The starting design is a nanobody (VHH) of 118 residues, and its target is a plasmid stabilization protein from an unclassified Helicobacter. At the outset the nanobody has no dependable placement on the target, so its contacts cannot be assigned. All structures and binding outcomes here are computed predictions, and none comes from an experiment.

Target sequence: MQLLITDRFEYELSRILVFIAKNNPQNAIDFKNSLMIKLQNTISMPYACRISAKFNQENIREFIFKGYTIIYKITENIELLGIYRDNIWGS

Starting nanobody: QWQLVESGGGLVQAGGSLRLSCTASGFTFRILLPGWYRQTAGNEREWVAFIDLDGDAVYADSVKGRFTISRDNAKNTVYLQMNSLKPEDTAVYYCATIILYGFGPISWGQGTPVTVSS

Modelled complex:
């Protein structure tokens, strides 16, 4: 089981990383590396995260990471669908 | 493993222009957060500009309005157009990027020297 990264996820992550790097580029590196660690752990237990209320499908899961919501789809692989700023109303 | 190669540095008089290029080598590489830093003798590297996949850029205050970062995704290349150069812009310029796949520090090129004479 591998990570598959969609164009949407890559775009959204790139914008987040540029925003973080504006303050300190090392923070962007740390964010990316910490996110990759979380994603590797998710591959080993893909159904452990909550079902995305937005899609309400057993194989579409989400988790919160440093205030961002990551949504992914489980097939033969883990497909990263998006990463966006989480709000108390938008989870 | 992929590499970053900077080019385009040199000697230019104040008020002149230079265009730096940074090419990533690799057949499946995607560039996240490509950008430029510069370093003067005895100082830490300072960031200059970053650009995302949409072409949205962020600049250090010292170069706003004079420098423009751009990217050509088909060529895996990032450019820094430096206009209205000042002697204070004299530095070794490094391109840098974060690679989405895998873990590792920010990747640096070897640098390209820029000298702006008065």

Residues are numbered sequentially along each chain, not by an antibody scheme. Each design is made from, and compared with, the best so far, called the working design.

## Design 1: I51W + L100M

The replacements fall on I51 in CDR2 and L100 in CDR3, neither of which has an assignable partner. Together they are expected to reduce affinity and are dropped. The placement remains uncertain, so contacts cannot explain the loss.

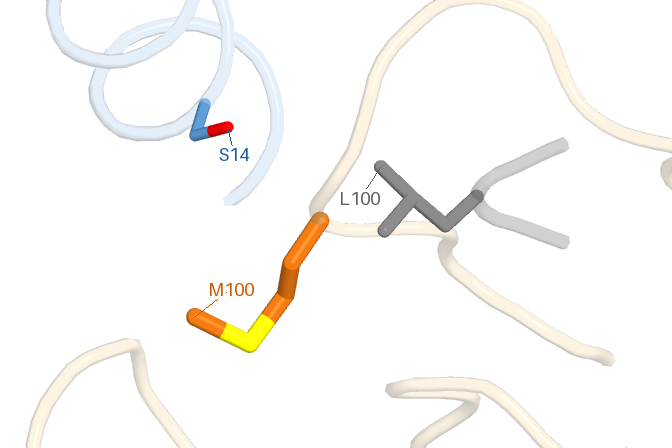
L100M near target S14, with the old binder laid onto the new pose, the old side chain gray, the new one orange and the target blue. Throughout, dashed lines are the polar contacts of just the one model drawn; the text follows the consensus of the predictions, so the two can differ.

## Design 2: L53I + I98Y

L53 in CDR2 becomes its beta-branched isomer, and I98 in CDR3 becomes aromatic. Their original contacts are unknown. Affinity is expected to fall, and the starting sequence stays. Without a trustworthy pose, the cause is unclear.

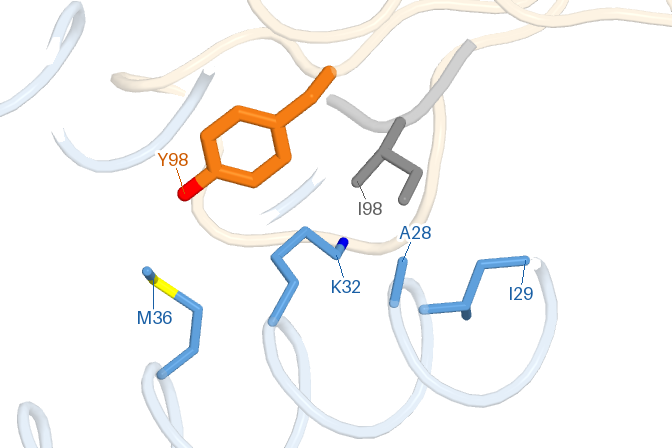
I98Y with target A28, I29, K32 and M36.

## Design 3: I31S

A small polar serine replaces hydrophobic I31 in CDR1, which has no known partner. Predicted affinity is essentially unchanged. The nanobody still finds no definite position, and the replacement is not kept.

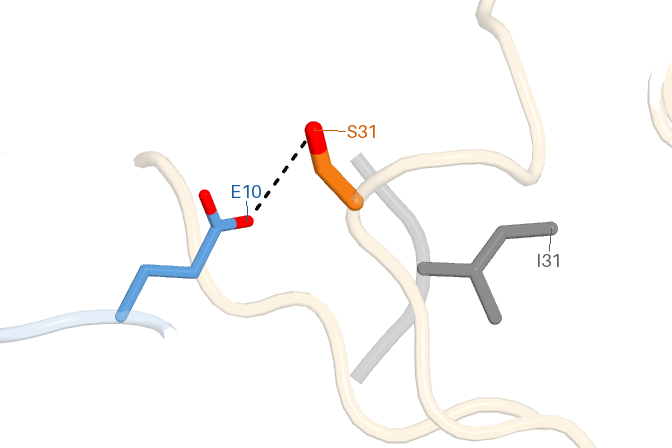
I31S with target E10.

## Design 4: R30Q + D52F

This pair removes the charges of R30 in CDR1 and D52 in CDR2, both without assigned contacts. It is expected to leave affinity about where it is. The pose stays unresolved, and neither replacement carries forward.

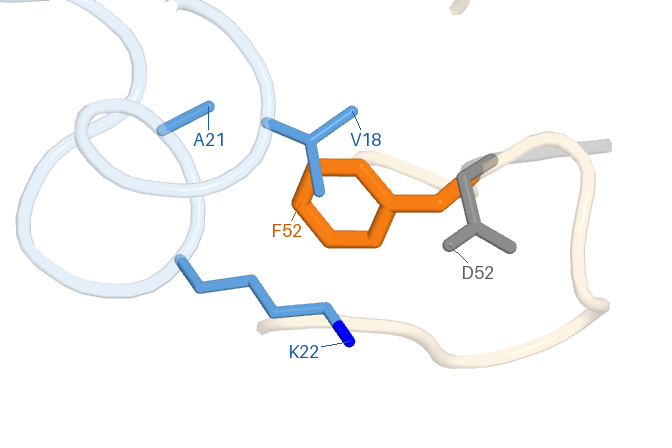
D52F with target V18, A21 and K22, the old binder laid onto the new pose.

## Design 5: R30S + I106Y

R30 shrinks to serine, while I106 in CDR3 grows to tyrosine. Neither has established partners. No real change in affinity is expected, and no reliable pose emerges, so the pair is set aside.

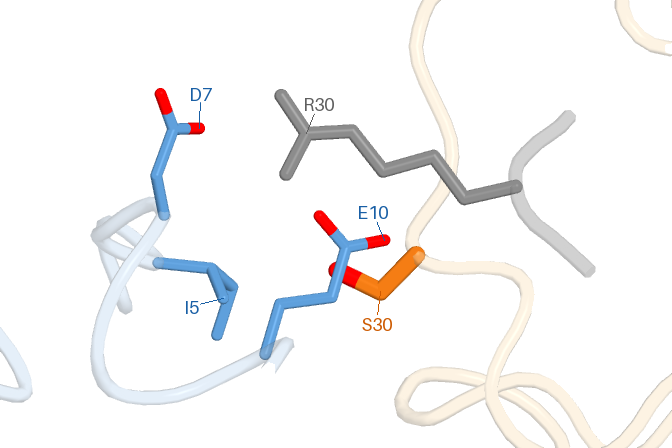
R30S with target I5, D7 and E10.

## Design 6: V58F + F103N

CDR2 gains an aromatic ring at V58 and CDR3 loses one at F103, both positions with undefined contacts. Expected affinity holds roughly level. The placement is still in doubt, and the starting sequence remains the working design.

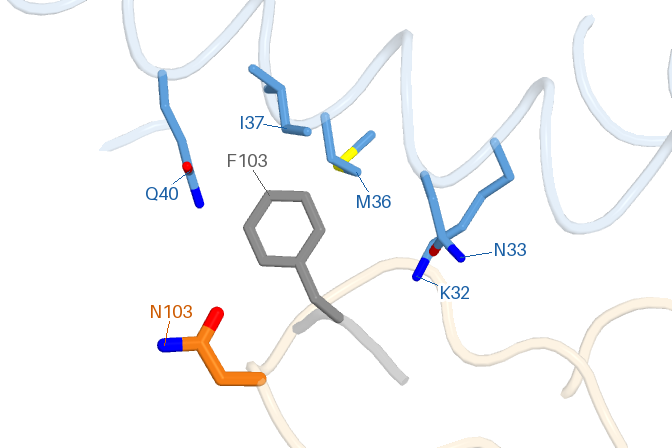
F103N with target K32, N33, M36, I37 and Q40.

## Design 7: D52G

Glycine removes the acidic side chain of D52, which has no assigned partner. This single replacement is expected to enhance affinity greatly, and it gives the new working design.

The nanobody now adopts a definite pose against the target's helices. G52 itself only grazes target S14 and V18, but its neighbor L53 rests against target E10, Y11 and S14 and makes a backbone hydrogen bond to S14. The gain probably comes from clearance or backbone freedom that lets CDR2 settle. This would also explain why bulky phenylalanine, tried alongside R30Q, brings no benefit despite removing the same charge.

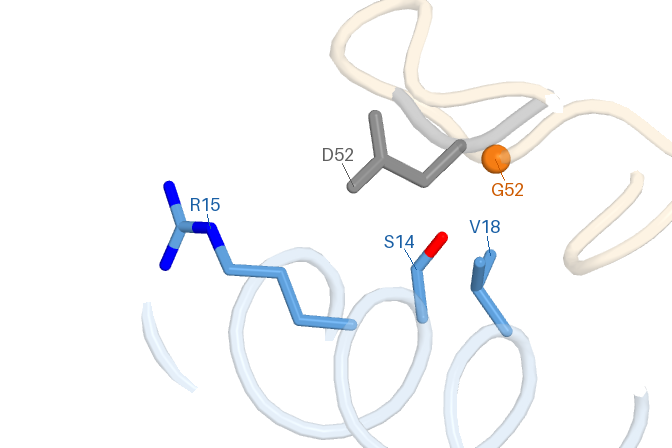
D52G with target S14, R15 and V18.

## Design 8: L53Y

Tyrosine replaces L53, which lies against target E10, Y11 and S14. The expected effect on affinity is neutral, so leucine stays.

Y53 keeps the backbone hydrogen bond to S14 but packs only with E10 and Y11. Elsewhere, binder D56 gains a salt bridge to target K22, and binder P105 meets target I29. Added contacts need not make a better design.

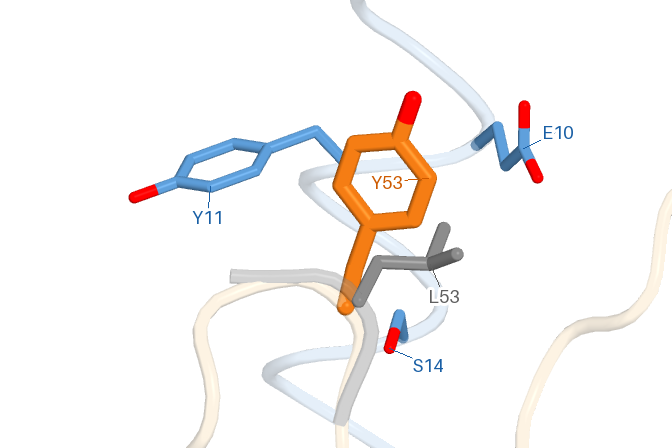
L53Y with target E10, Y11 and S14.

## Design 9: G52L + G104D

Two glycines acquire side chains: G52, which skims target S14 and V18, and G104 in CDR3, which makes a backbone hydrogen bond to target N33. The pair is expected to reduce affinity sharply and is discarded.

L52 presses on V18, while D104 loses the bond to N33. Binder L32, Y37 and W47 gain packing, but binder F50 leaves target P25, L53 loses its bond to S14, and D54 loses its salt bridge to target R15. Added bulk seems to shift the nanobody, though either replacement could be responsible.

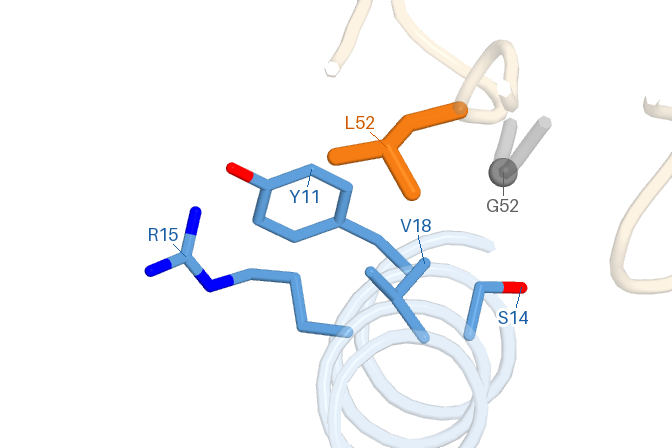
G52L with target Y11, S14, R15 and V18.

## Design 10: G102T + F103I

In CDR3, G102 makes a backbone hydrogen bond to target K32, and F103 covers target N33, M36, I37 and Q40. Replacing both is expected to enhance affinity, and the pair enters the working design.

T102 preserves the bond, I103 retains all but Q40, and binder L100 now leans on K32. The beta-branched side chains may steady the loop while keeping hydrophobic cover over M36 and I37. Their contributions cannot be separated.

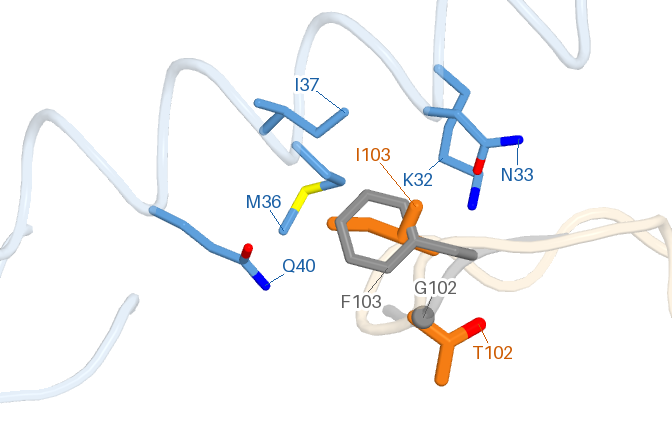
G102T + F103I with target K32, N33, M36, I37 and Q40.

## Design 11: Y101A + G104H

Y101, which rests on target I5, is trimmed to alanine, and histidine replaces G104, the hydrogen bond partner of target N33. A large reduction in affinity is expected, so neither is kept.

A101 hardly reaches I5, and the backbone bond of H104 goes to target K32 instead. Binder L100 loses K32, and I103 loses target N33 and I37. Both lost aromatic packing and a displaced loop are plausible causes.

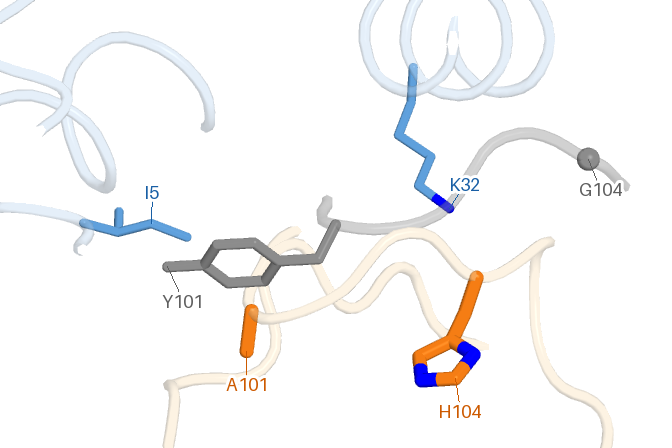
Y101A + G104H with target I5 and K32, the old binder laid onto the new pose.

## Design 12: R30K + L100I

R30 forms salt bridges with target D7 and E10, while L100 sits among target I5, L13, K32 and M36. With both replaced, predicted affinity barely moves, and the working design stands.

K30 maintains the salt bridges, suggesting that either positive side chain suits this acidic patch. I100 keeps I5 and L13 and trades K32 and M36 for target F9, apparently an even exchange.

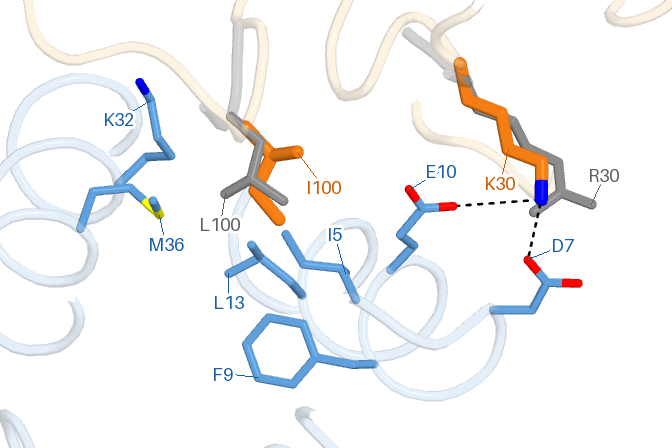
R30K + L100I with target I5, D7, F9, E10, L13, K32 and M36.

## Design 13: Y101R

Arginine replaces the ring of Y101 that lies on target I5. Affinity is expected to stay about the same, and tyrosine is retained.

R101 still packs against I5 and adds a hydrogen bond to the backbone of target L3. Its long aliphatic stem probably stands in for the ring, so reach may matter more here than aromaticity.

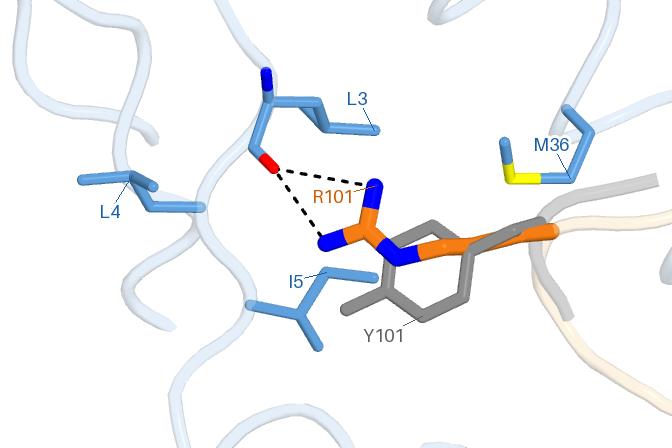
Y101R with target L3, L4, I5 and M36.

## Design 14: D54A + G104E

D54 in CDR2 touches target Y11 and pairs its charge with target R15, and G104 bonds to target N33. These replacements are expected to reduce affinity and are left behind.

A54 keeps Y11 but cannot form the salt bridge. E104 merely brushes target K32 and N33, and binder I103 loses N33. A new backbone hydrogen bond from binder L32 to target S14 apparently fails to offset the losses in the two loops.

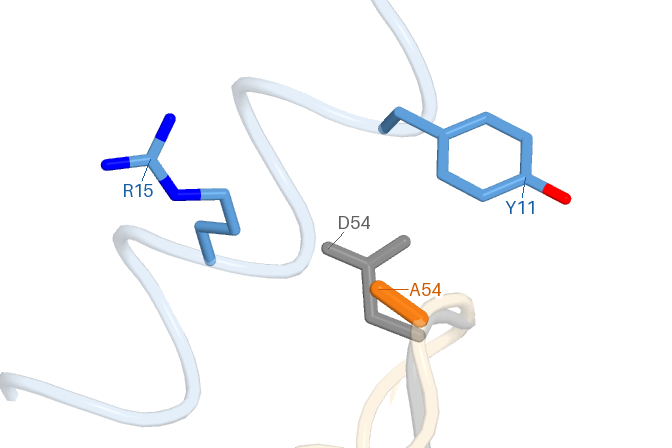
D54A with target Y11 and R15.

## Design 15: D54E + G104L

D54, beside target Y11 and R15, becomes a longer acid, while G104, bonded to target N33, becomes leucine. The expected result is reduced affinity, and the working design is unchanged.

E54 preserves both the packing and the salt bridge. L104 loses the hydrogen bond, while binder L100 and I103 lose target K32 and I37, respectively. This points toward position 104, where even an uncharged side chain seems to disturb CDR3.

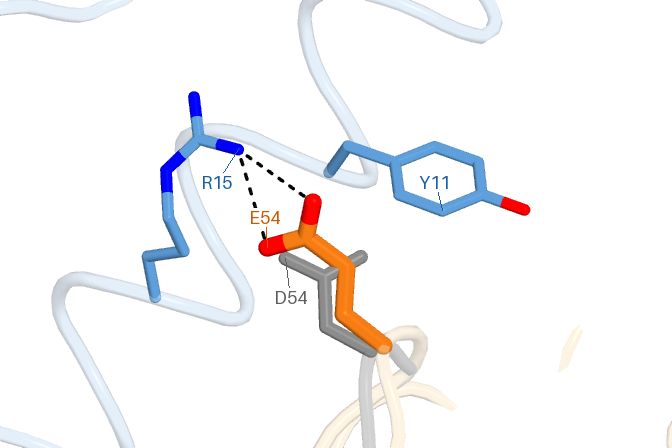
D54E with target Y11 and R15.

## Design 16: I98L + I103K

I98 contacts target I29 and K32, and I103 lies across target N33, M36 and I37. Changing them is expected to reduce affinity substantially, so both isoleucines stay.

L98 keeps the same partners, but K103 finds no lasting contact. Binder L53 loses target Y11, although binder D56 gains target K22 and Y101 gains target L3. The likeliest cause is a charge placed against hydrophobic M36 and I37, but I98L may contribute.

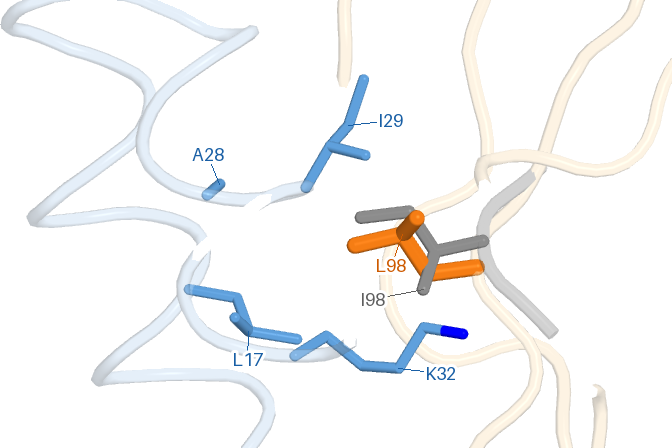
I98L with target L17, A28, I29 and K32.

## Design 17: L32F + I106L

L32 in CDR1 touches target L13, and I106 touches target I29. The two replacements are expected to enhance affinity, and both carry forward.

F32 spreads across target E10, L13, S14 and L17, while L106 stays on I29. Binder V58 gains target V18, and L100 exchanges target M36 for E10. The broad ring probably fills the helix surface better, though its effect is not isolated from that of I106L.

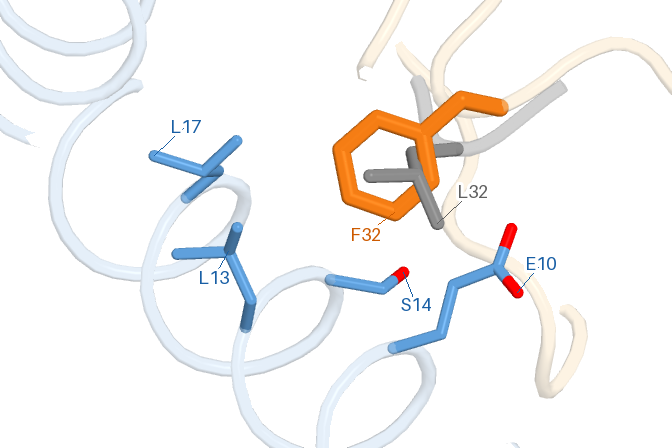
L32F with target E10, L13, S14 and L17.

## Design 18: F32L + L53M

F32, which spans target E10, L13, S14 and L17, returns to leucine, and methionine replaces L53 on target E10, Y11 and S14. Affinity is expected to drop steeply, and the pair is rejected.

L32 packs only with L13 and L17, though it adds a backbone hydrogen bond to S14. M53 keeps its own bond but loses Y11. Some contacts form elsewhere, yet binder V58 leaves target V18 and A21, and L100 leaves E10. Thinner packing along this helix, from either replacement or both, is the likely reason.

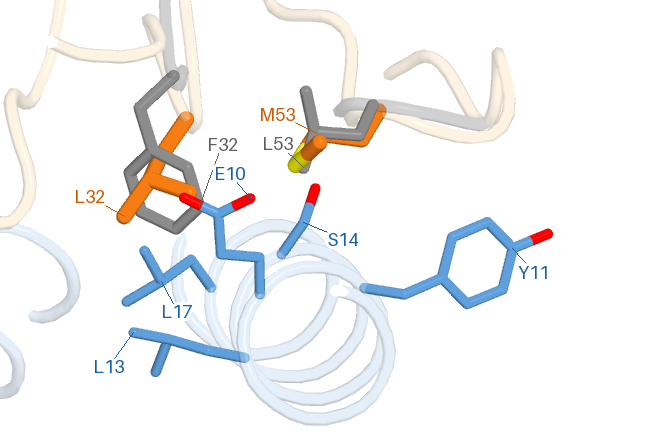
F32L + L53M with target E10, Y11, L13, S14 and L17.

## What the predictions favor

The best design overall is design 17, carrying L32F + D52G + G102T + F103I + I106L. It is expected to enhance affinity greatly over the start, and its modelled interface is well defined.

Final nanobody: QWQLVESGGGLVQAGGSLRLSCTASGFTFRIFLPGWYRQTAGNEREWVAFIGLDGDAVYADSVKGRFTISRDNAKNTVYLQMNSLKPEDTAVYYCATIILYTIGPLSWGQGTPVTVSS

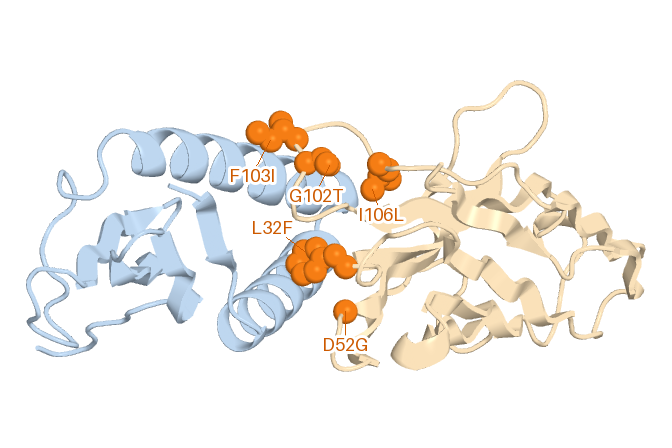
The final complex, with the target pale blue, the binder pale orange and side chains that differ from the start as orange spheres.

Along the target helix from D7 to K22, the predictions favor close packing flanked by complementary charges. Glycine at binder position 52 has the clearest support, as the only gain from a single replacement. The favored arrangement also has phenylalanine at 32, leucine or tyrosine at 53, arginine or lysine at 30 facing target D7 and E10, and aspartate at 54 facing target R15. Binder D56 and V58 cover target V18, while W47 and F50 rest on target P25.

In CDR3, the predictions favor aliphatic side chains: at 98 and 106 against target I29, at 100 against target I5, and at 103 against target M36 and I37. Position 101 accepts tyrosine or arginine, both long enough to reach I5. Backbone hydrogen bonds tie binder I99 and T102 to target K32, and G104 to target N33.

The predictions disfavor bulk at 52, a charge at 103, and trimming 32 or 101. Every design with a side chain at 104 also fares worse and loses the bond to N33. These cautions are inferred from paired replacements, but together they favor keeping glycine at 52 and 104 and filling the surrounding surface with well-fitted hydrophobic side chains.